How does an antibody grip a surface where greasy side chains sit among charges and exposed backbone? That is the problem posed by this site on an iron-only hydrogenase system regulator from Bacillota. Its strands offer isoleucines to cover, while the helix alongside carries polar groups that need hydrogen-bond partners once water is pushed away.

The target sequence: MEERVAIIGIFITDSSAAAKVNDLLHEYSDCIIGRMGVPCREKSMNIISIIVSAEPGRISALSGRLGRIEGISSKAMQAQVKPGASS

The starting antibody Fv: VH: QVQLVQSGAEVKKPGASVKVSCKASGYRFAHSAIHWVRQAPGQGLEWMGYIKPYFNETNYHQNFKDRVTMTRDTSISTAYMELSRLRSDDTAVYYCARESQGAAIMSGFDPWGQGTTVTVSS VL: DIVMSQSPSSLSASVGDRVTITCKSSQSLYDEFFGKNLLAWYQQKPGKSPKLLIYWADKLESGVPDRFSGSGSGTDFTLTISSLQPEDFATYYCQQLLDGFTFGQGTKLEIK

Folding the sequences together gives this model.
Amino acid sequence: MEERVAIIGIFITDSSAAAKVNDLLHEYSDCIIGRMGVPCREKSMNIISIIVSAEPGRISALSGRLGRIEGISSKAMQAQVKPGASS
Amino acid sequence: QVQLVQSGAEVKKPGASVKVSCKASGYRFAHSAIHWVRQAPGQGLEWMGYIKPYFNETNYHQNFKDRVTMTRDTSISTAYMELSRLRSDDTAVYYCARESQGAAIMSGFDPWGQGTTVTVSS
Amino acid sequence: DIVMSQSPSSLSASVGDRVTITCKSSQSLYDEFFGKNLLAWYQQKPGKSPKLLIYWADKLESGVPDRFSGSGSGTDFTLTISSLQPEDFATYYCQQLLDGFTFGQGTKLEIK
Repeated sequence: MEERVAIIGIFITDSSAAAKVNDLLHEYSDCIIGRMGVPCREKSMNIISIIVSAEPGRISALSGRLGRIEGISSKAMQAQVKPGASS
Repeated sequence: QVQLVQSGAEVKKPGASVKVSCKASGYRFAHSAIHWVRQAPGQGLEWMGYIKPYFNETNYHQNFKDRVTMTRDTSISTAYMELSRLRSDDTAVYYCARESQGAAIMSGFDPWGQGTTVTVSS
Repeated sequence: DIVMSQSPSSLSASVGDRVTITCKSSQSLYDEFFGKNLLAWYQQKPGKSPKLLIYWADKLESGVPDRFSGSGSGTDFTLTISSLQPEDFATYYCQQLLDGFTFGQGTKLEIK
């Protein structure tokens, strides 16, 4: 099993989507190792940044499911995690 | 079975220090915060602080920040809380608890360790 | 610190009763980044550690009987037990997770 570390940026423009986003993040909570939230009032959005450690397929699944939520946009940046990551 | 198992009861004199251990099993130890909460006899629950093991990040309640140190050893999935300069009003049961289901989800504490009784008497 | 106030401090009830415990915070617990009220409820039996019942004010933790429910928003929250069972006699705590993780003082639920 090869794990990777990724940063996922989530831009929430519809405030009602925040609950849906976090319900989804709860489902992936075992692989979220960091989180930061910052308001961007000039652009009328809230920004959530998460750091995840999981195998690439699971990171892609999370990204894909985030992409189906209306009122947000998201982007993932993956790095390669060296072999031997525990699970 | 997710489990937190704490070290045994301690009796200390005022001015001493105590170090309580909390061994985790059944989940990815590094991926969840460990919180420390104490309960004085007949009293409610008092949050002391947390450690996030992945990045070794700590956050202490102001009432304890000059006397408490929270550490971990990820190789043995164990968190530690050390409280120094003990006073008689530090007599309490000390709990470790996992922040439920991962870092930064803020959904409460689950599970809790069984508790460690620390008695401080002169 | 965010102050959490529970009401009542103690309560006597019979098996089968509907029980309501309230919790009030000194400031709103709604977090816009979570889209949730950051409040949890715990059950603690004598000599035991607390057990998580409810998170995000109204979400039932896995393995908790559905006679337990949570409601409320902002500063006012309620834990309800729809039909009290013998194993439900315990002390109940609310907790805010917005800033500083403080607990309410507890509500002791006793057999009438």

All structures and binding outcomes here come from computational prediction, and none from measurement. Numbering runs sequentially along each chain. Antibody residues are marked heavy-chain or light-chain, and unmarked residues belong to the target. Each mutant is compared with the parent, the best design up to that point.

## Leucine and isoleucine

What does the extra hydrocarbon of heavy-chain A103L + light-chain K36I do? Predicted binding is much weaker. In the parent, heavy-chain Ala103 grazes Ile32 and Ile33, while light-chain Lys36 rests on Ala19 and forms a salt bridge with Asp23. Isoleucine cannot keep that charge pair, and leucine may crowd its neighbours, but the mutant has no reliable pose to confirm either idea.

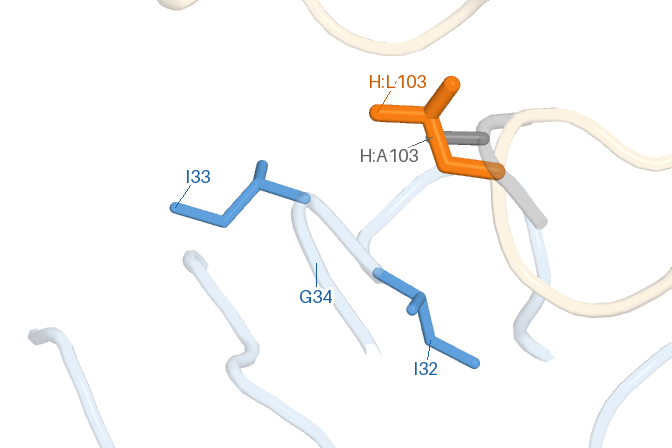
Heavy-chain A103L near Ile32, Ile33 and Gly34, with the old side chain gray, the new one orange and target residues blue. Dashes in these pictures mark polar contacts in a single prediction; the discussion ignores those that don't recur across predictions.

## Histidine and valine

How does heavy-chain Q101H + light-chain F33V fare? Predicted binding is greatly improved, and this becomes the parent. Heavy-chain His101 keeps the backbone hydrogen bond to Ser29 and adds packing against His26.

Light-chain Val33 loses a backbone bond to Arg35 but still covers Gly37, Val38, Pro39 and Asn46, and now reaches Ile48. Next door, light-chain Glu32 gains contact with Pro39 and a backbone bond to Asn46. A compact, branched side chain may seat this loop better against the strands, though either swap could drive the gain.

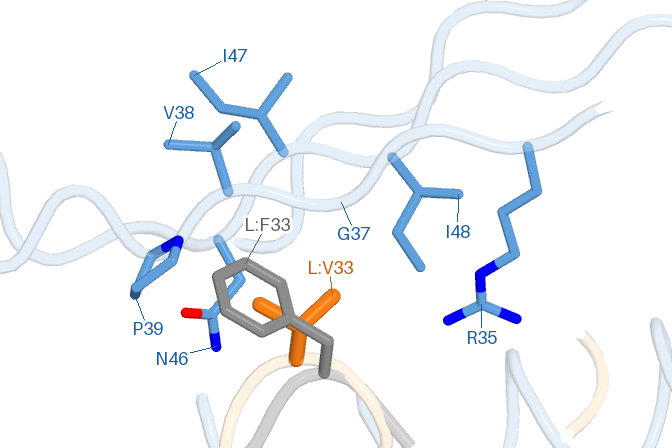
Light-chain F33V beside Gly37, Val38, Pro39, Asn46 and Ile48.

## Smaller residues at the helix

What happens with heavy-chain I105V + light-chain Y55N? The mutant scores below the parent. Heavy-chain Ile105 lies against Leu25, His26 and Ser29, whereas valine only brushes Asn22 and Arg35. Light-chain Tyr55 also leans on His26, and asparagine finds no lasting partner. Both swaps uncover the helix, which probably outweighs the packing gained nearby.

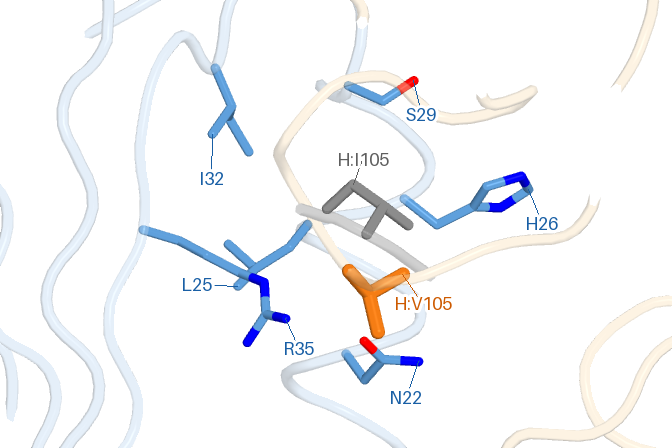
Heavy-chain I105V with Asn22, Leu25, His26, Ser29 and Arg35.

## A branch and an amide

Does heavy-chain A103V + light-chain F34Q help? Predicted binding is reduced. The valine settles against Ile32, Ile33 and Gly34. The glutamine still touches Asn22, but lacks phenylalanine's backbone bond to it and its packing on Arg35. Heavy-chain His101 also loses its bond to Ser29, so the new contacts seem to come at the expense of useful old ones.

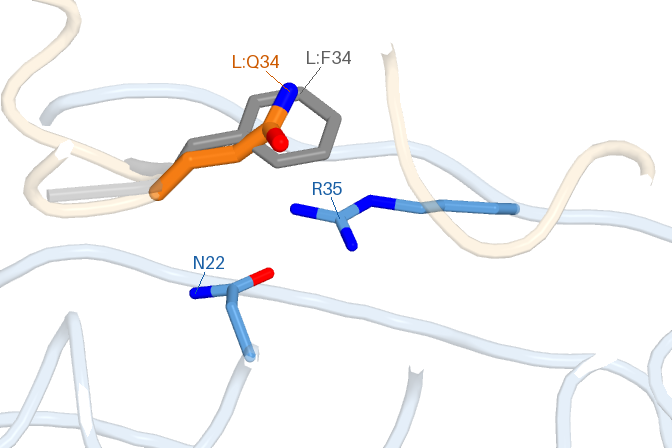
Light-chain F34Q beside Asn22 and Arg35.

## Proline and phenylalanine

What about heavy-chain M106P + light-chain V33F? The modelled interaction gets much weaker. Phenylalanine covers the same patch as valine but drops the backbone bond to Asn22. Heavy-chain position 106 has no persistent target contact before or after, yet neighbouring heavy-chain Ile105 lets go of His26 and Ser29. Proline's constrained backbone may be reshaping that loop.

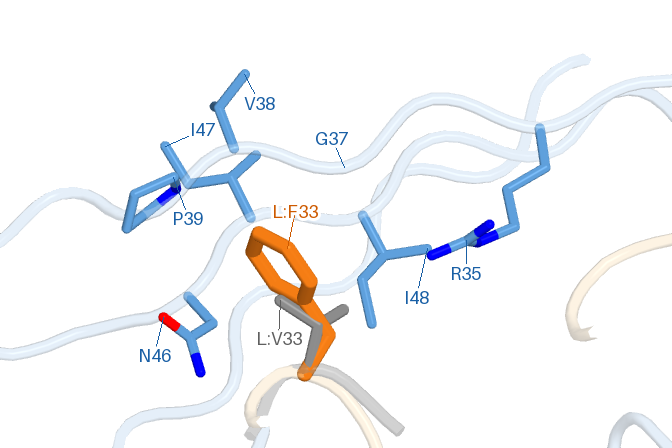
Light-chain V33F facing Gly37, Val38, Pro39, Asn46 and Ile48.

## Light-chain amides

How does the site receive light-chain V33Q + Y55N? The pair is computed to be strongly unfavorable. Glutamine hydrogen-bonds to the backbone of Gly37 but gives up valine's packing on Val38 and Pro39. Asparagine again loses the tyrosine's contact with His26. The new polar bond apparently cannot repay the lost packing.

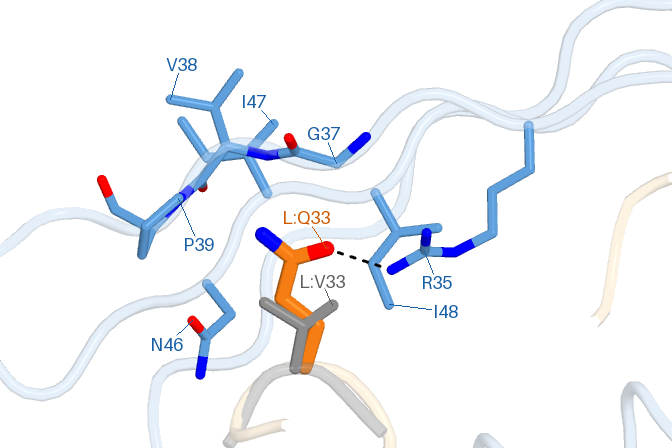
Light-chain V33Q with Gly37, Val38, Pro39, Asn46 and Ile48.

## Short hydroxyl side chains

Where does heavy-chain H101S + light-chain E32T land? It scores below the parent. Serine only skims His26 and Ser29, both of which histidine engages. Threonine keeps the backbone bond to Asn46 but loses glutamate's Pro39 contact and salt bridge with Arg41. Lost reach and lost charge are both plausible costs.

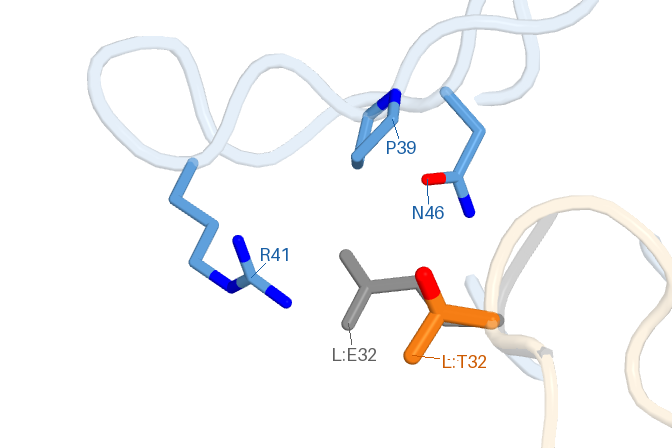
Light-chain E32T near Pro39, Arg41 and Asn46.

## A charge reversal

What follows from heavy-chain R28E + light-chain Y55N? Predicted binding is sharply reduced. Heavy-chain Arg28 pairs with Glu3, and glutamate removes that salt bridge, perhaps adding repulsion. His26 loses its packing from both light-chain Tyr55 and heavy-chain Ile105. Light-chain Y55N has now appeared in several weaker mutants, but never alone, so its share is uncertain.

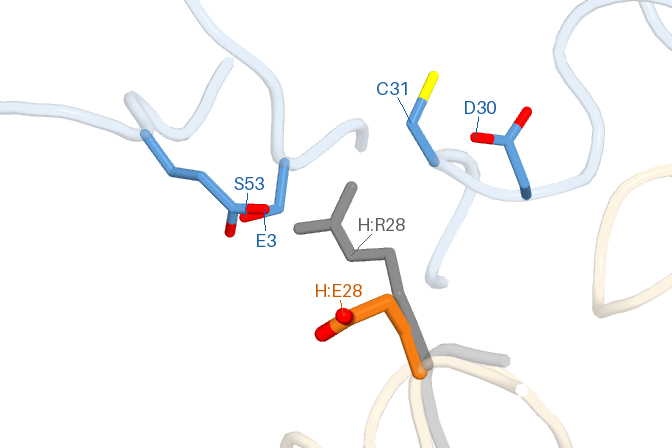
Heavy-chain R28E with Glu3, Asp30, Cys31 and Ser53.

## Glycine and phenylalanine

How does heavy-chain R28G + Y54F compare? It scores far below the parent, with no trustworthy pose. Glycine cannot make the salt bridge to Glu3. Phenylalanine retains the ring that heavy-chain Tyr54 sets against Ile33, and whether the missing hydroxyl matters remains unresolved.

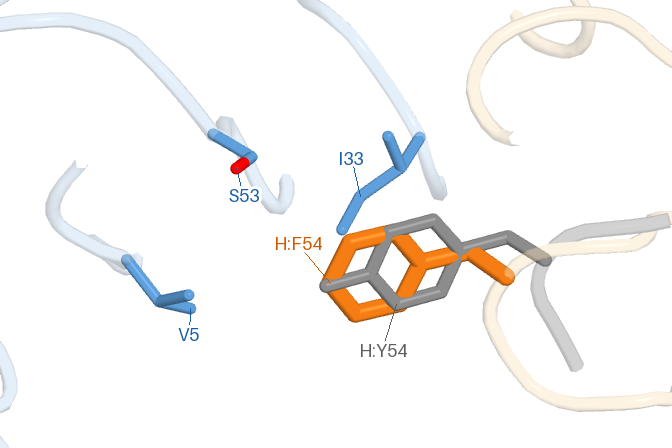
Heavy-chain Y54F near Val5, Ile33 and Ser53.

## Arginine and isoleucine

What is the effect of heavy-chain G102R + light-chain F34I? Predicted binding is far weaker. In the parent, heavy-chain Gly102 just reaches Ser29, and light-chain Phe34 lies against Asn22 and Arg35. The mutant cannot be placed reliably, so a poorly accommodated charge and a lost ring are only candidate explanations.

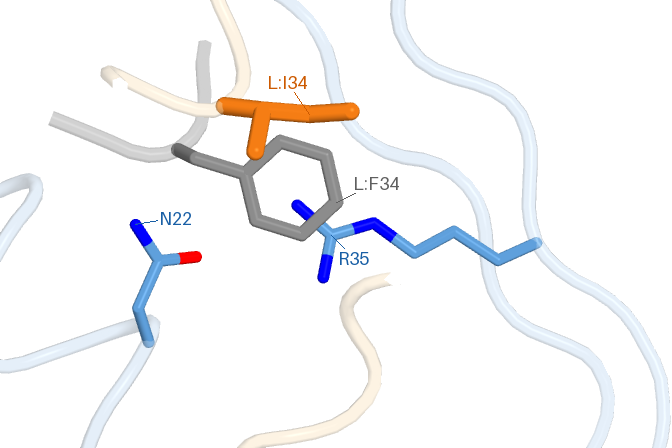
Light-chain F34I next to Asn22 and Arg35.

## One carbon off, one carbon on

What comes of heavy-chain A103G + light-chain V33I? Predicted binding is stronger, and both swaps carry forward. The pose shifts. Where alanine grazed Ile32 and Ile33, heavy-chain Gly103 makes backbone hydrogen bonds to His26 and Arg35, and heavy-chain Gly102 now bonds to Asn22. Glycine's small size and flexibility may permit this approach.

Heavy-chain His101 trades its Ser29 bond for packing on Arg35. Light-chain Ile33 covers the same strand patch as valine, without the backbone bond to Asn22. The contributions of the two swaps cannot be separated.

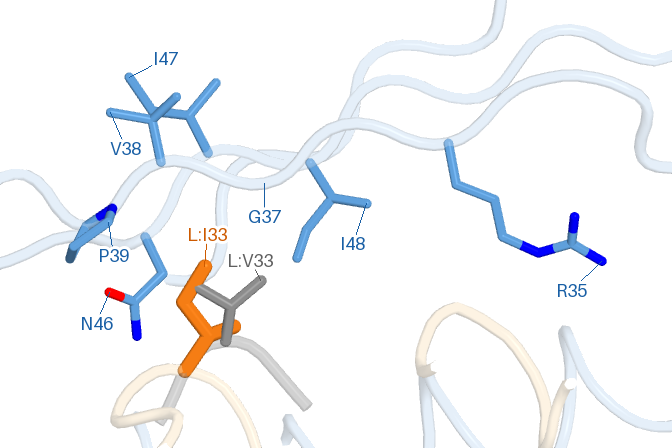
Light-chain V33I against Gly37, Val38, Pro39, Asn46 and Ile48.

## An acid and a phenol

Does heavy-chain N56D + G102Y help? The modelled interaction gets stronger, making this the new parent. Heavy-chain Tyr102 keeps glycine's backbone bond to Asn22, packs along Asn22, Asp23 and His26, and hydrogen-bonds to Asp23. A ring with a polar tip seems well suited to this polar helix. Heavy-chain position 56 stays off the target in both forms, although an indirect effect of its new charge is possible.

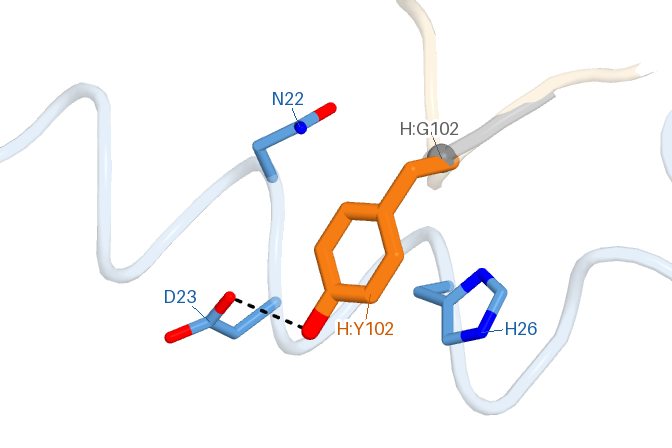
Heavy-chain G102Y alongside Asn22, Asp23 and His26.

## A hydroxyl and a methyl

How much does heavy-chain A30S + G103A matter? Predicted binding is greatly reduced. Neither residue at heavy-chain position 30 holds a target contact. Heavy-chain Ala103 touches Asn22 and His26 but loses glycine's backbone bond to Arg35, while heavy-chain Tyr102 stops packing on Asp23. In this pose, even a methyl group may push the loop out of place.

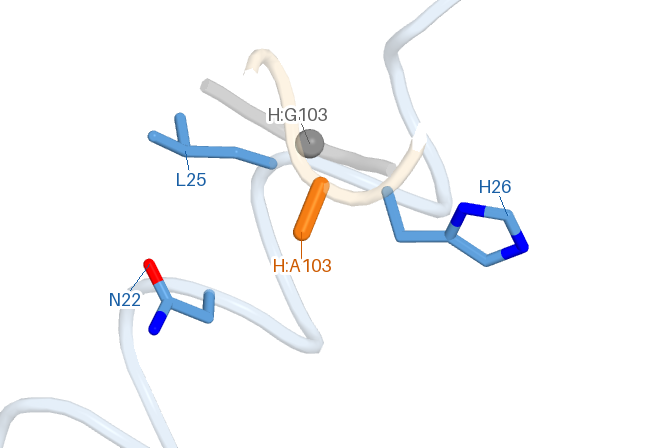
Heavy-chain G103A near Asn22, Leu25 and His26.

## Aspartate and proline

What does heavy-chain G103D + light-chain I33P bring? It is computed to be highly unfavorable, and no dependable pose emerges. Aspartate puts bulk and charge where glycine bonds to His26 and Arg35. Proline may distort the loop that holds isoleucine against the strands. Either could be responsible.

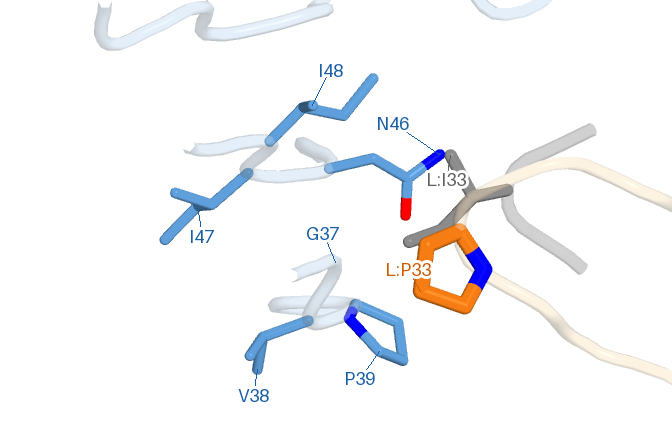
Light-chain I33P laid onto the parent's pose, with Gly37, Val38, Pro39, Asn46 and Ile48.

## Relocating a phenyl ring

How does heavy-chain H31F + F55A perform? Predicted binding is much weaker. The new phenylalanine contacts Cys31, Ile33 and Ser53, but cannot reproduce histidine's hydrogen bond to the Asp30 backbone. Alanine abandons the packing of heavy-chain Phe55 on Ile33 and Ile51, and heavy-chain Tyr54 loses Ser53. A ring added in one place apparently does not offset these losses.

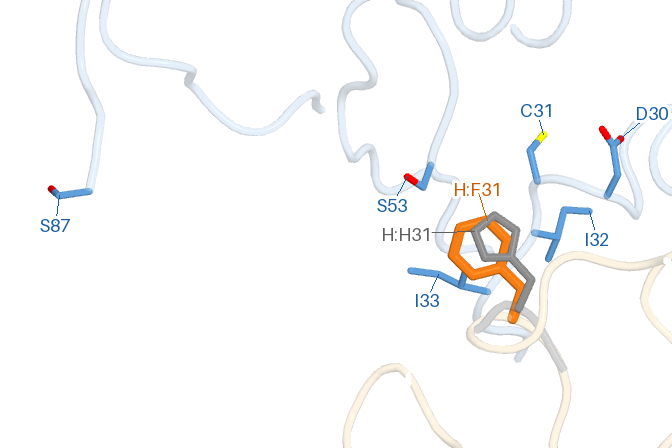
Heavy-chain H31F with Asp30, Cys31, Ile33 and Ser53.

## Arginine and alanine

And heavy-chain H101R + G103A? The mutant scores far below the parent, and its placement is uncertain. Heavy-chain His101 sits against Arg35, so arginine there could bring like charges together. Alanine again adds a methyl at the glycine's close approach, which might be costly in itself.

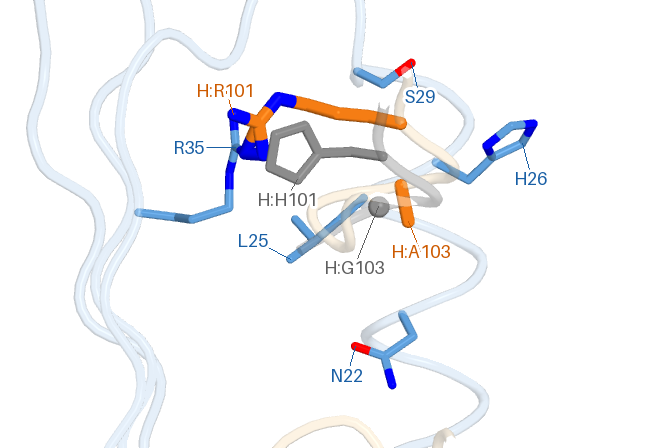
Heavy-chain H101R + G103A near Asn22, His26, Ser29 and Arg35.

## Phenylalanine and arginine

What changes with heavy-chain H31F + Y102R? The modelled interaction gets far weaker. Phenylalanine again adds packing while losing the bond to the Asp30 backbone. Arginine keeps the backbone bond to Asn22 and contact with His26, but loses tyrosine's hold on Asp23. No salt bridge replaces it, a reminder that opposite charges also need suitable geometry.

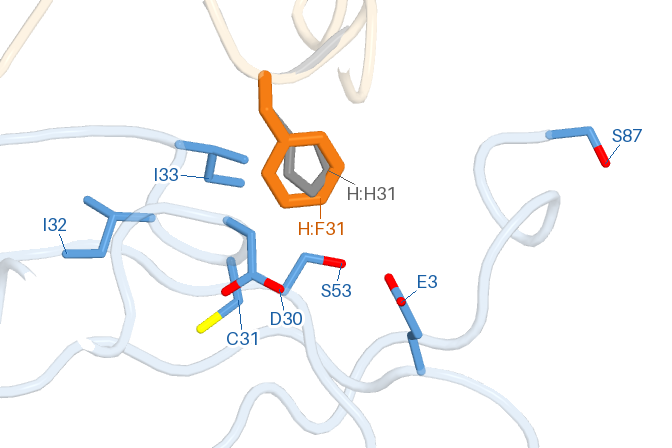
Heavy-chain H31F among Glu3, Asp30, Cys31, Ile33 and Ser53.

## Aliphatics in place of rings

How does heavy-chain H31M + Y54V turn out? Predicted binding is strongly reduced. Both parent rings contact Ile33, with histidine also bonding to the Asp30 backbone and tyrosine touching Ser53. Methionine cannot donate that bond and valine has less reach, though without a credible pose these explanations remain inferences.

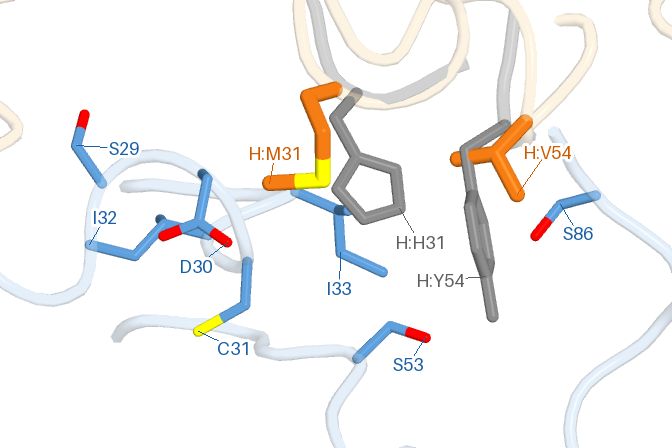
Heavy-chain H31M + Y54V laid onto the parent's pose, with Asp30, Cys31, Ile33 and Ser53.

## What this target wants

The best design carries heavy-chain N56D + Q101H + G102Y + A103G and light-chain F33I. Its predicted binding is far stronger than the starting antibody's, and its interface is modelled with confidence.

Its sequence: VH: QVQLVQSGAEVKKPGASVKVSCKASGYRFAHSAIHWVRQAPGQGLEWMGYIKPYFDETNYHQNFKDRVTMTRDTSISTAYMELSRLRSDDTAVYYCARESHYGAIMSGFDPWGQGTTVTVSS VL: DIVMSQSPSSLSASVGDRVTITCKSSQSLYDEIFGKNLLAWYQQKPGKSPKLLIYWADKLESGVPDRFSGSGSGTDFTLTISSLQPEDFATYYCQQLLDGFTFGQGTKLEIK

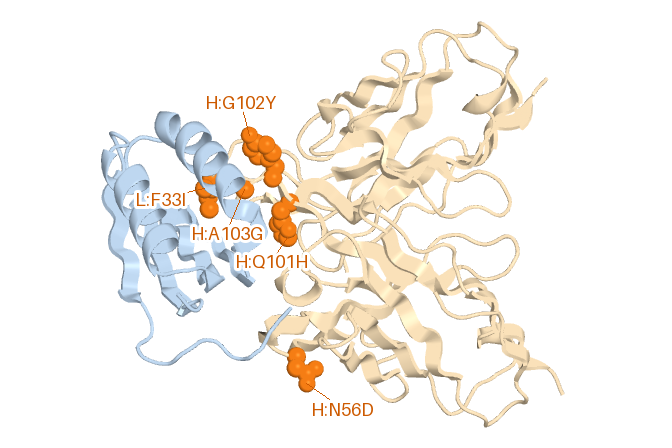
The final complex, with the target pale blue, the antibody pale orange and side chains that differ from the start as orange spheres.

At the helix, the predictions favor a loop that comes close enough to bond through its backbone. Heavy-chain Gly103 meets His26 and Arg35, heavy-chain Tyr102 and Ala104 meet Asn22, and the tyrosine also engages Asp23. Heavy-chain His101 and Ile105 supply packing on either side.

On the strands, they favor fitted hydrophobic cover. That means a branched aliphatic residue at light-chain position 33 over Val38, Pro39 and Ile48, light-chain Phe34 spanning from Ile48 to the helix, and aromatic rings at heavy-chain positions 54 and 55 around the target's Ile33. Polar partners complete the interface: heavy-chain His31 for the Asp30 backbone, heavy-chain Arg28 for Glu3 and light-chain Glu32 for Arg41.

The predictions disfavor mutants that remove those polar partners, strip the interface's aromatic rings at heavy-chain 54 or 55 or light-chain 34 or 55, put proline in the contacting loops, or place arginine at heavy-chain 101 or 102. In the final pose, they also argue against a side chain at heavy-chain 103. Because the swaps come in pairs, each single-position preference is an inference.